# Nanobody mutations against an HTH tetR-type domain-containing protein

The target was an HTH tetR-type domain-containing protein.

Target sequence: MTAEERREQILDVAHKIINAEGFHAATPNRIADAAGVNRSLLYQQFGDLAGLFVALIDREVARAAAQFHEAVGPDGDTDALHVFDAILQAVDAHPDTWRLFLFPPEGAPPELYERLARSQSAVRKYFIHQLLQANPTLEDPDYTAYVLHAAGRELLQLRLTEPESATPDRLRALVRRLGSEIQDRIR

Starting nanobody, numbered sequentially along the chain: QGQLVESGGGLVQPGGSLRLSCADAGDISNILSMAWYRQAPGKERELVARIYNGGSIDYADFVKGRFTISRDNAKSTLYLQMNSLKPEDTAMYYCARVDRDFPFAEYWGQGTRVTVSA

The two are predicted to dock like this:
């Protein structure tokens, strides 16, 4: 097993503990025991526990971003339903990655919240750009993007907490209806 | 925006090898991930490989051990070693970078062409 493979194993173990029990449960002893390594290896790989958490957060942010980029494509997409469906599929395929951001666990380090705020700003800028591309004279693109972002987050959260009720078909149908209403109002 | 400049493409016979390079003038400390994508004529762009800050790597299923992504931080260069090339590998190959500060914005080089034919 290479040093890189060992590093990934340790991060996977920590991710599992954090998703199940929160950041407070992911102690050096517990991570080392679950990974089958001694604590000195954790410190060699990550410096300290905070460094391990930063590495995990960065990895999962990068994974979520990669899944988004693969789903939307390099030119973006002005079809809100297509974009939502693509993200919904990514959430279904990788729930542990997206759960970290949709439901930040208790005791999360400041780095996670900072990364989340940056990601939310980027998503809003994406929505503003797409809205103005569709209608260059749109009134209040900023708050329109806020509403779209908030609605999307809520539906993705419901997908993860109530999967039997919040089925993909139901969520797609709702987004289609809401998208049609918003398009009519923004002209 | 930093510029990504790909090189190393060309014409090669089936079974041959190429090494693609991507020069990246951007700040190394701000890299979240870098990737190689490809786009064949008439097809959509697809991921070939991604390397994350910290060294983990994802490969597309079609790679099947034939390609290796790597990064030389001292030279600020991303590589794709391509072995056992097949005609279906014919495509434009693009380098891409995701920055830590804007993880949902990905920017791209202009690409380098790889042609695999007898």
């Amino acid at each position: 097993m290479t040093a890189e493979e060992r590093r990934e194993q340790i991060l996977d173990v920590a991710h599992k503990i954090i998703n199940a029990e929160g950041f407070h449960a992911a102690t050096p002893n517990r991570i080392a025991d679950a990974a089958g390594v001694n604590r000195s290896l954790l410190y060699q790989q990550f410096g300290d526990l905070a460094g391990l958490f930063v590495a995990l957060i960065d990895r999962e942010v990068a994974r979520a971003a990669a899944q988004f980029h693969e789903a939307v494509g390099p030119d973006g997409d002005t079809d809100a339903l297509h974009v939502f469906d693509a993200i919904l599929q990514a959430v279904d395929a990788h729930p542990d990655t997206w759960r970290l951001f949709l439901f930040p666990p208790e005791g999360a380090p400041p780095e996670l919240y900072e990364r989340l705020a940056r990601s939310q700003s980027a998503v809003r800028k994406y929505f503003i750009h797409q809205l103005l591309q569709a209608n260059p004279t749109l009134e209040d693109p900023d708050y329109t993007a806020y509403v779209l972002h908030a609605a999307g987050r809520e539906l993705l959260q419901l997908r993860l907490t109530e999967p039997e009720s919040a089925t993909p078909d139901r969520l797609r149908a709702l987004v289609r209806r809401l998208g049609s209403e918003i398009q009519d109002r923004i002209r | 925006q930093g510029q990504l400049v790909e090189s190393g493409g060309g014409l090669v016979q089936p079974g041959g090898s190429l090494r693609l390079s991507c020069a990246d003038a951007g700040d190394i400390s701000n890299i979240l991930s870098m990737a190689w994508y490809r786009q064949a004529p008439g097809k959509e762009r697809e991921l070939v490989a991604r390397i994350y800050n910290g060294g983990s790597i994802d490969y597309a299923d079609f790679v099947k051990g034939r390609f290796t992504i790597s990064r030389d931080n001292a030279k600020s260069t991303l590589y794709l070693q391509m072995n056992s090339l097949k005609p279906e590998d014919t495509a434009m190959y693009y380098c891409a970078r995701v920055d830590r500060d804007f993880p949902f914005a990905e920017y791209w080089g202009q690409g380098t062409r790889v042609t695999v034919s007898a």

All structures and effects described here came from computational predictions of the complex, and none was measured.

## The CDR loops and the target's helices

The first candidate, D101G in the nanobody's CDR3, was predicted to bind worse than the starting design. The aspartate had formed a salt bridge with target R118, and with glycine the binder could not be placed reliably. Losing the charge and loosening the loop may both have contributed.

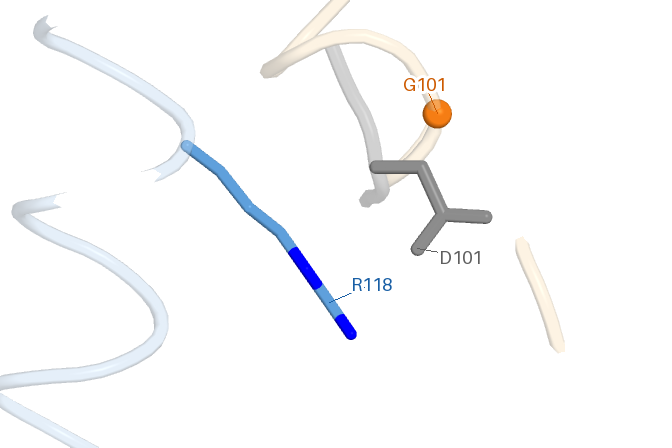
D101G laid onto the earlier pose beside target R118, with the old side chain gray, the new residue orange and the target blue. Dashes in these pictures mark polar contacts in a single prediction; the description keeps to bonds found in a majority of the models.

Pairing L32N in CDR1 with G55K in CDR2 weakened the modelled interaction. Binder L32 had rested against target V61 and A62, while G55 only grazed target E4. A polar amide would be a poor match for that hydrophobic patch, but the new pose was uncertain and neither mutation was tested alone.

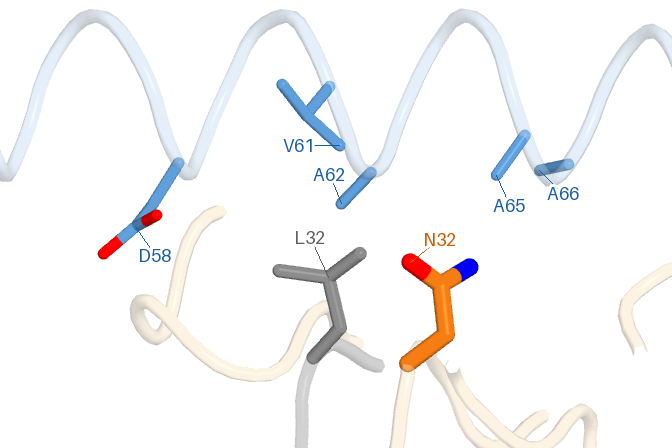
L32N with target D58, V61, A62, A65 and A66.

F104D, in CDR3, was predicted to destabilize the complex. The phenylalanine had packed against target F68 and V123, and no dependable pose emerged without it. A carboxylate would probably give up its hydration among those nonpolar side chains and get little in return.

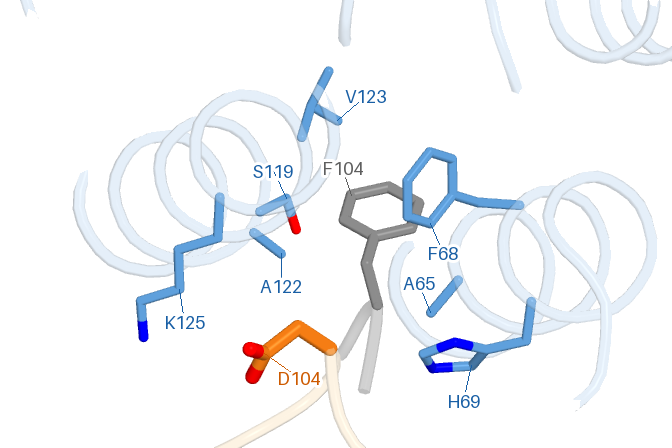
F104D among target residues including F68, H69 and V123.

The CDR3 mutation R100K was predicted to be neutral and was not kept. Lysine preserved the salt bridge to target D58 and, like arginine, sat near the positive charge of target R115. Binder S56 lost its packing against target E8 at no evident cost. Either basic side chain seemed adequate at position 100.

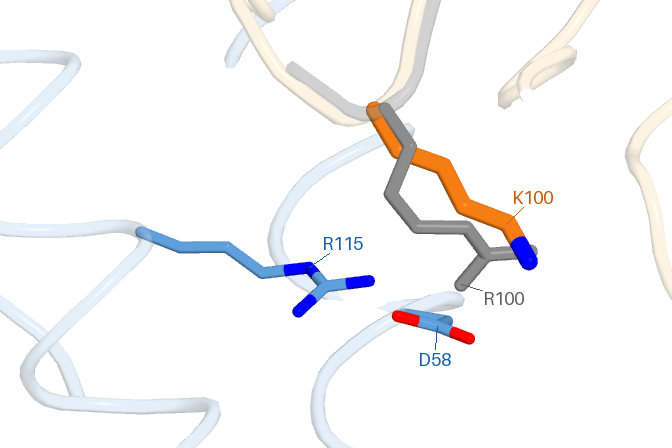
R100K with target D58 and R115.

D101L brought a predicted loss. It removed the salt bridge to target R118 and left the binding mode unresolved. Since flexible glycine and bulky leucine had both fallen short, the missing carboxylate was the simplest explanation.

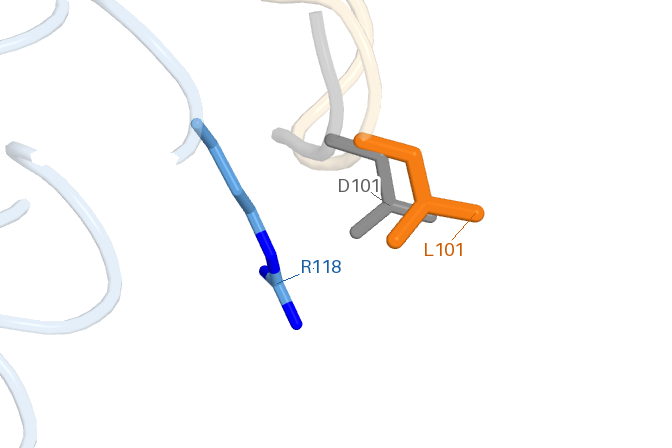
D101L laid onto the earlier pose beside target R118.

A candidate combining L32R with the CDR3 mutation E106Y was predicted to be deleterious. Binder L32 had contacted target V61 and A62, and binder E106 had lain against target H69. The replacements could not be located with confidence. A charge facing the hydrophobic patch was one plausible cost, though either mutation could have been responsible.

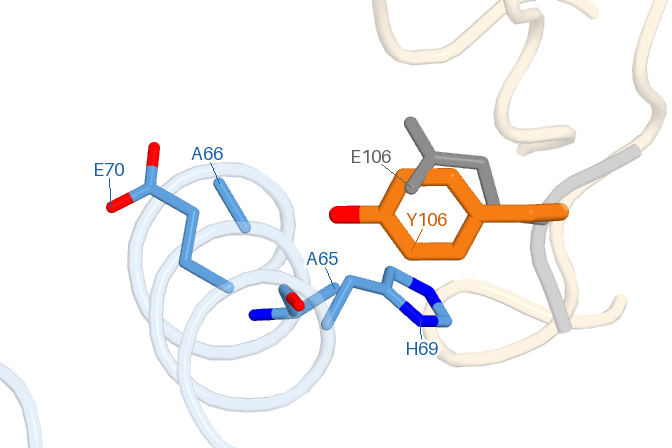
E106Y laid onto the earlier pose, with target A65, A66, H69 and E70.

With Y52G and G55I together in CDR2, the modelled interaction got weaker. The tyrosine had covered target A62 and R63, whereas G55 had scarcely reached target E4. Removing the ring likely sacrificed packing, and isoleucine may have strained the loop, but there was no trustworthy pose to check either idea.

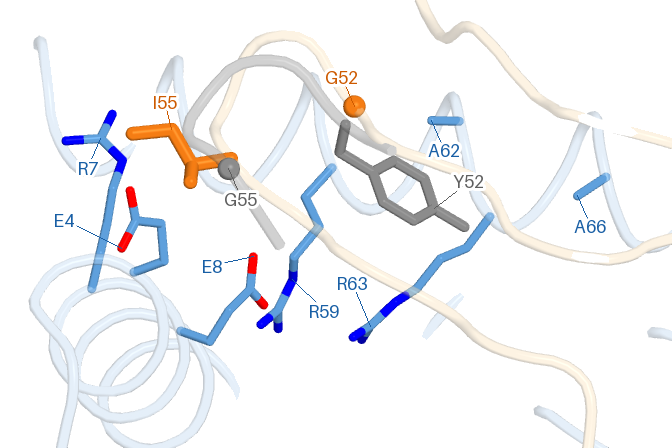
Y52G and G55I with target residues including E4, A62 and R63.

L32I on its own was predicted to bind worse. Leucine's contacts with target V61 and A62 gave way to an uncertain placement. Isoleucine is similarly hydrophobic but branches closer to the backbone, which suggested that shape mattered here.

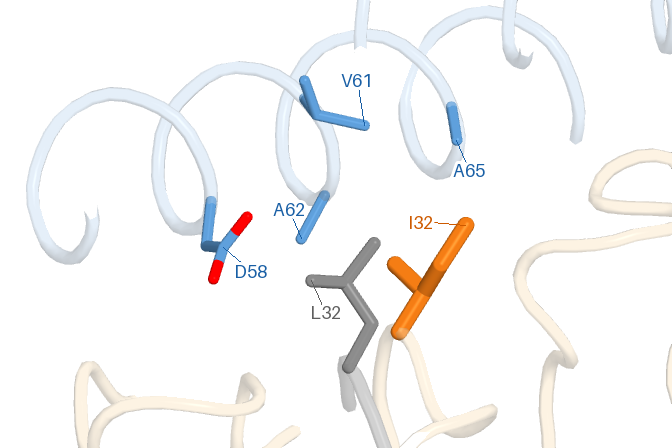
L32I with target D58, V61, A62 and A65.

## CDR3 around target H69

P103I, made in CDR3 of the still unchanged starting design, gave a predicted gain and became the best design so far. Isoleucine retained proline's backbone hydrogen bond to target H69. The new contacts appeared elsewhere: binder R50 formed a salt bridge with target E70, and binder V98 met target H69. Releasing proline's constraint may have let the nanobody settle more closely.

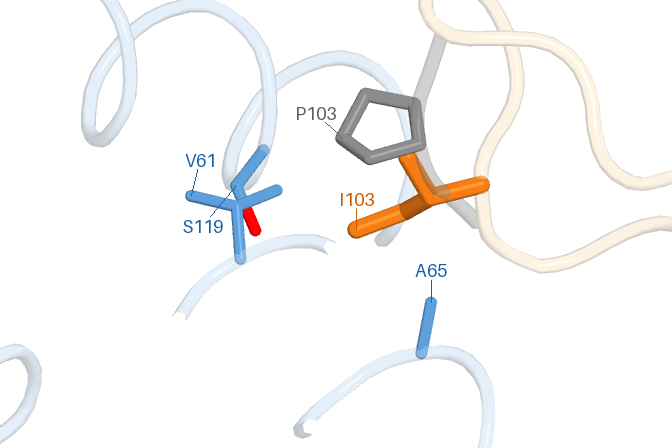
P103I with target V61, A65 and S119.

Adding V98I and A105T in CDR3 was predicted to stabilize the complex further, and both were carried forward. Where valine had touched only target H69, isoleucine also reached A65 and A66, whose small side chains leave room for extra bulk. Binder position 105 stayed at the fringe of H69. The contacts pointed toward I98, although no candidate isolated its contribution.

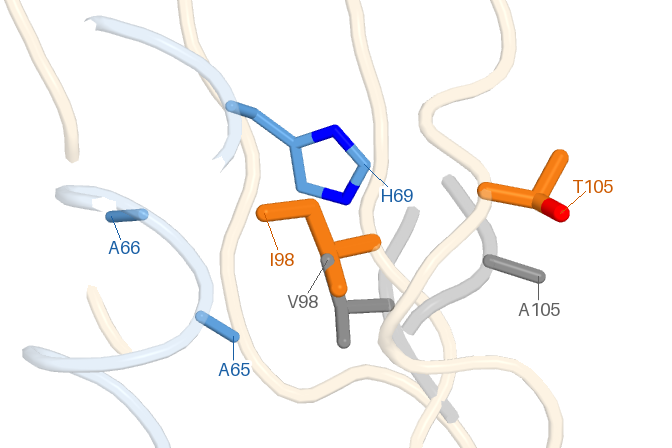
V98I and A105T with target A65, A66 and H69.

On this background, E106Y alone produced a large predicted loss. Glutamate had packed against target H69, and the tyrosine candidate had no convincing pose. The rigid ring may have been hard to accommodate beside the histidine.

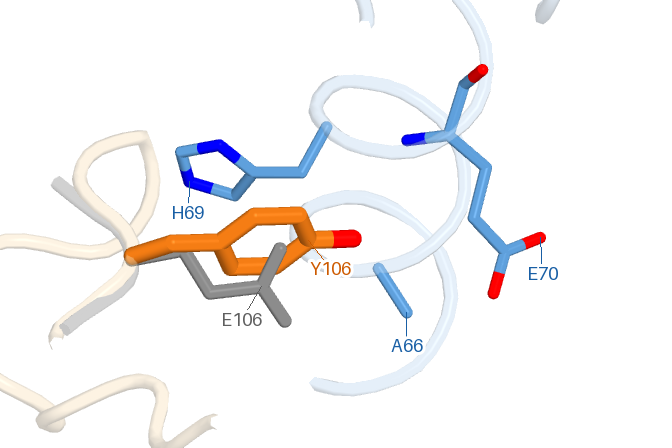
E106Y laid onto the earlier pose, with target A66, H69 and E70.

The modelled interaction also became far weaker with E106T. Glutamate's contact with target H69 was again replaced by an unresolved binding mode. Bulk could not explain both results, so perhaps this position needed a long, flexible side chain.

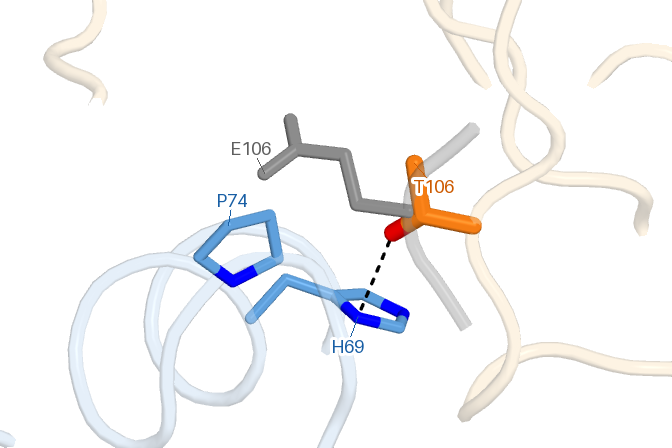
E106T with target H69 and P74.

Combining the reversion I98V with F104Y was predicted to be strongly deleterious. In the best design so far, I98 lay against target A65, A66 and H69, and F104 against target F68, V123 and Y126. The new contacts could not be assigned. Valine had been tolerated earlier, which cast suspicion on a hydroxyl entering the nonpolar site, but the two effects were not separated.

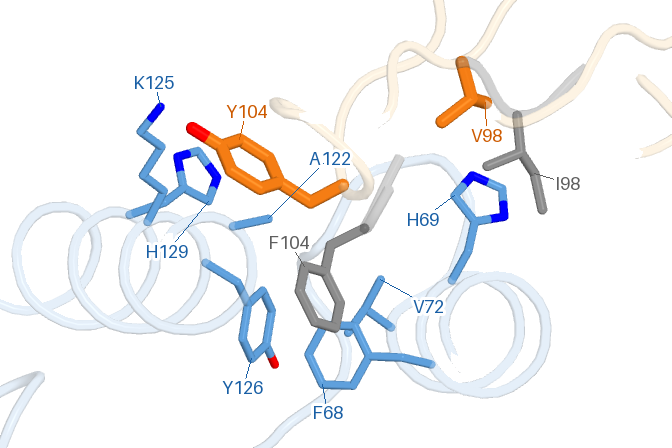
F104Y and I98V with target residues including F68, H69 and Y126.

## The target's H69 to P74 stretch and the CDR2 edge

E106R was predicted to bind better and became the best design so far. Arginine kept the packing against target H69, hydrogen-bonded to the backbones of target H69 and G73, and formed a salt bridge with target E70. Its long stem and positive tip plausibly suited this acidic helix end. Elsewhere, framework Y37 gained a hydrogen bond to target E70, and binder L32 regained contact with target V61. Against that, binder I98 lost target A66, and binder R100 came near the like charge of target R118.

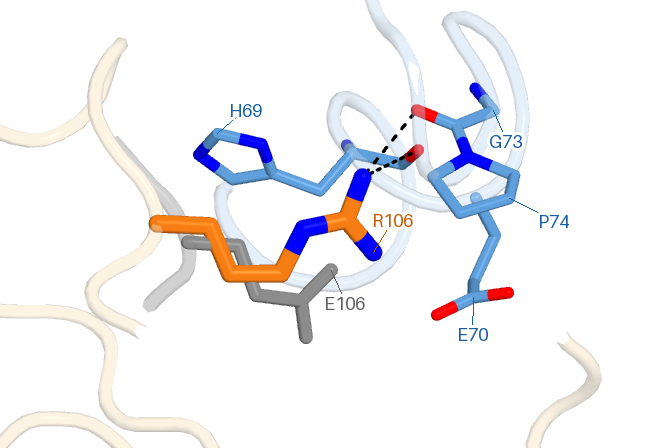
E106R with target H69, E70, G73 and P74.

S56G in CDR2 together with R106Q left predicted binding essentially unchanged, and neither was adopted. Binder position 56 only brushed target E8 before and after. Glutamine still packed against target H69 but lacked arginine's salt bridge and hydrogen bonds. Unless S56G compensated, those polar contacts mattered less than they appeared to, and keeping a flexible side chain while removing the negative charge near target E70 may have been enough.

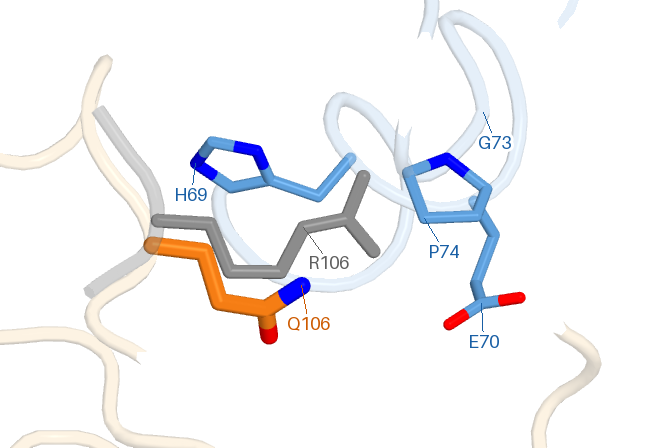
R106Q with target H69, E70, G73 and P74.

## The interface as a whole

The best design overall carried V98I, P103I, A105T and E106R. It was predicted to bind far better than the starting nanobody, with moderate confidence in the modelled interface.

Final sequence: QGQLVESGGGLVQPGGSLRLSCADAGDISNILSMAWYRQAPGKERELVARIYNGGSIDYADFVKGRFTISRDNAKSTLYLQMNSLKPEDTAMYYCARIDRDFIFTRYWGQGTRVTVSA

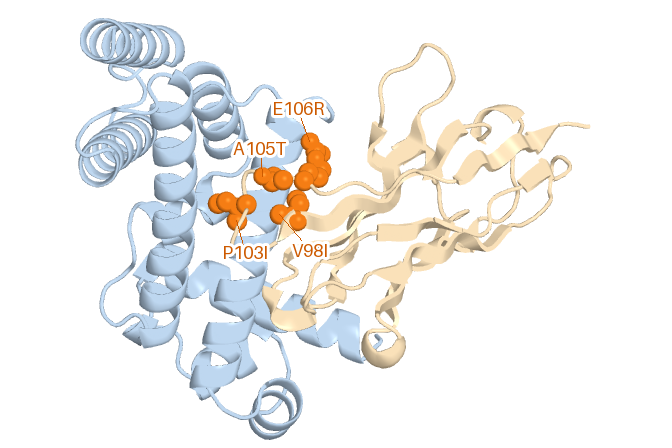
The final complex, with the target pale blue, the binder pale orange and side chains that differ from the start as orange spheres.

The predictions favored closely fitted nonpolar contacts along the target's helices: binder L32 on V61 and A62, binder Y52 on A62, R63 and A66, binder I98 on A65 and H69, and binder F104 among F68, V83, V123 and Y126. The evidence for Y52 and I98 came only from paired mutations.

In CDR3, they favored a basic residue at 100 for target D58, aspartate at 101 for target R118, and isoleucine over proline at 103. Position 106 did best with a long, flexible side chain lacking negative charge, either arginine or possibly glutamine. Nearby, binder Y37, L47 and R50 engaged target E70, and framework R45 and W108 lay against target P74, though none of these was varied.

The changes to avoid, by these predictions, were removing the acid at 101, placing aspartate at 104, and using tyrosine or threonine at 106. Even conservative swaps at the hydrophobic contacts, L32I and possibly F104Y, were disfavored.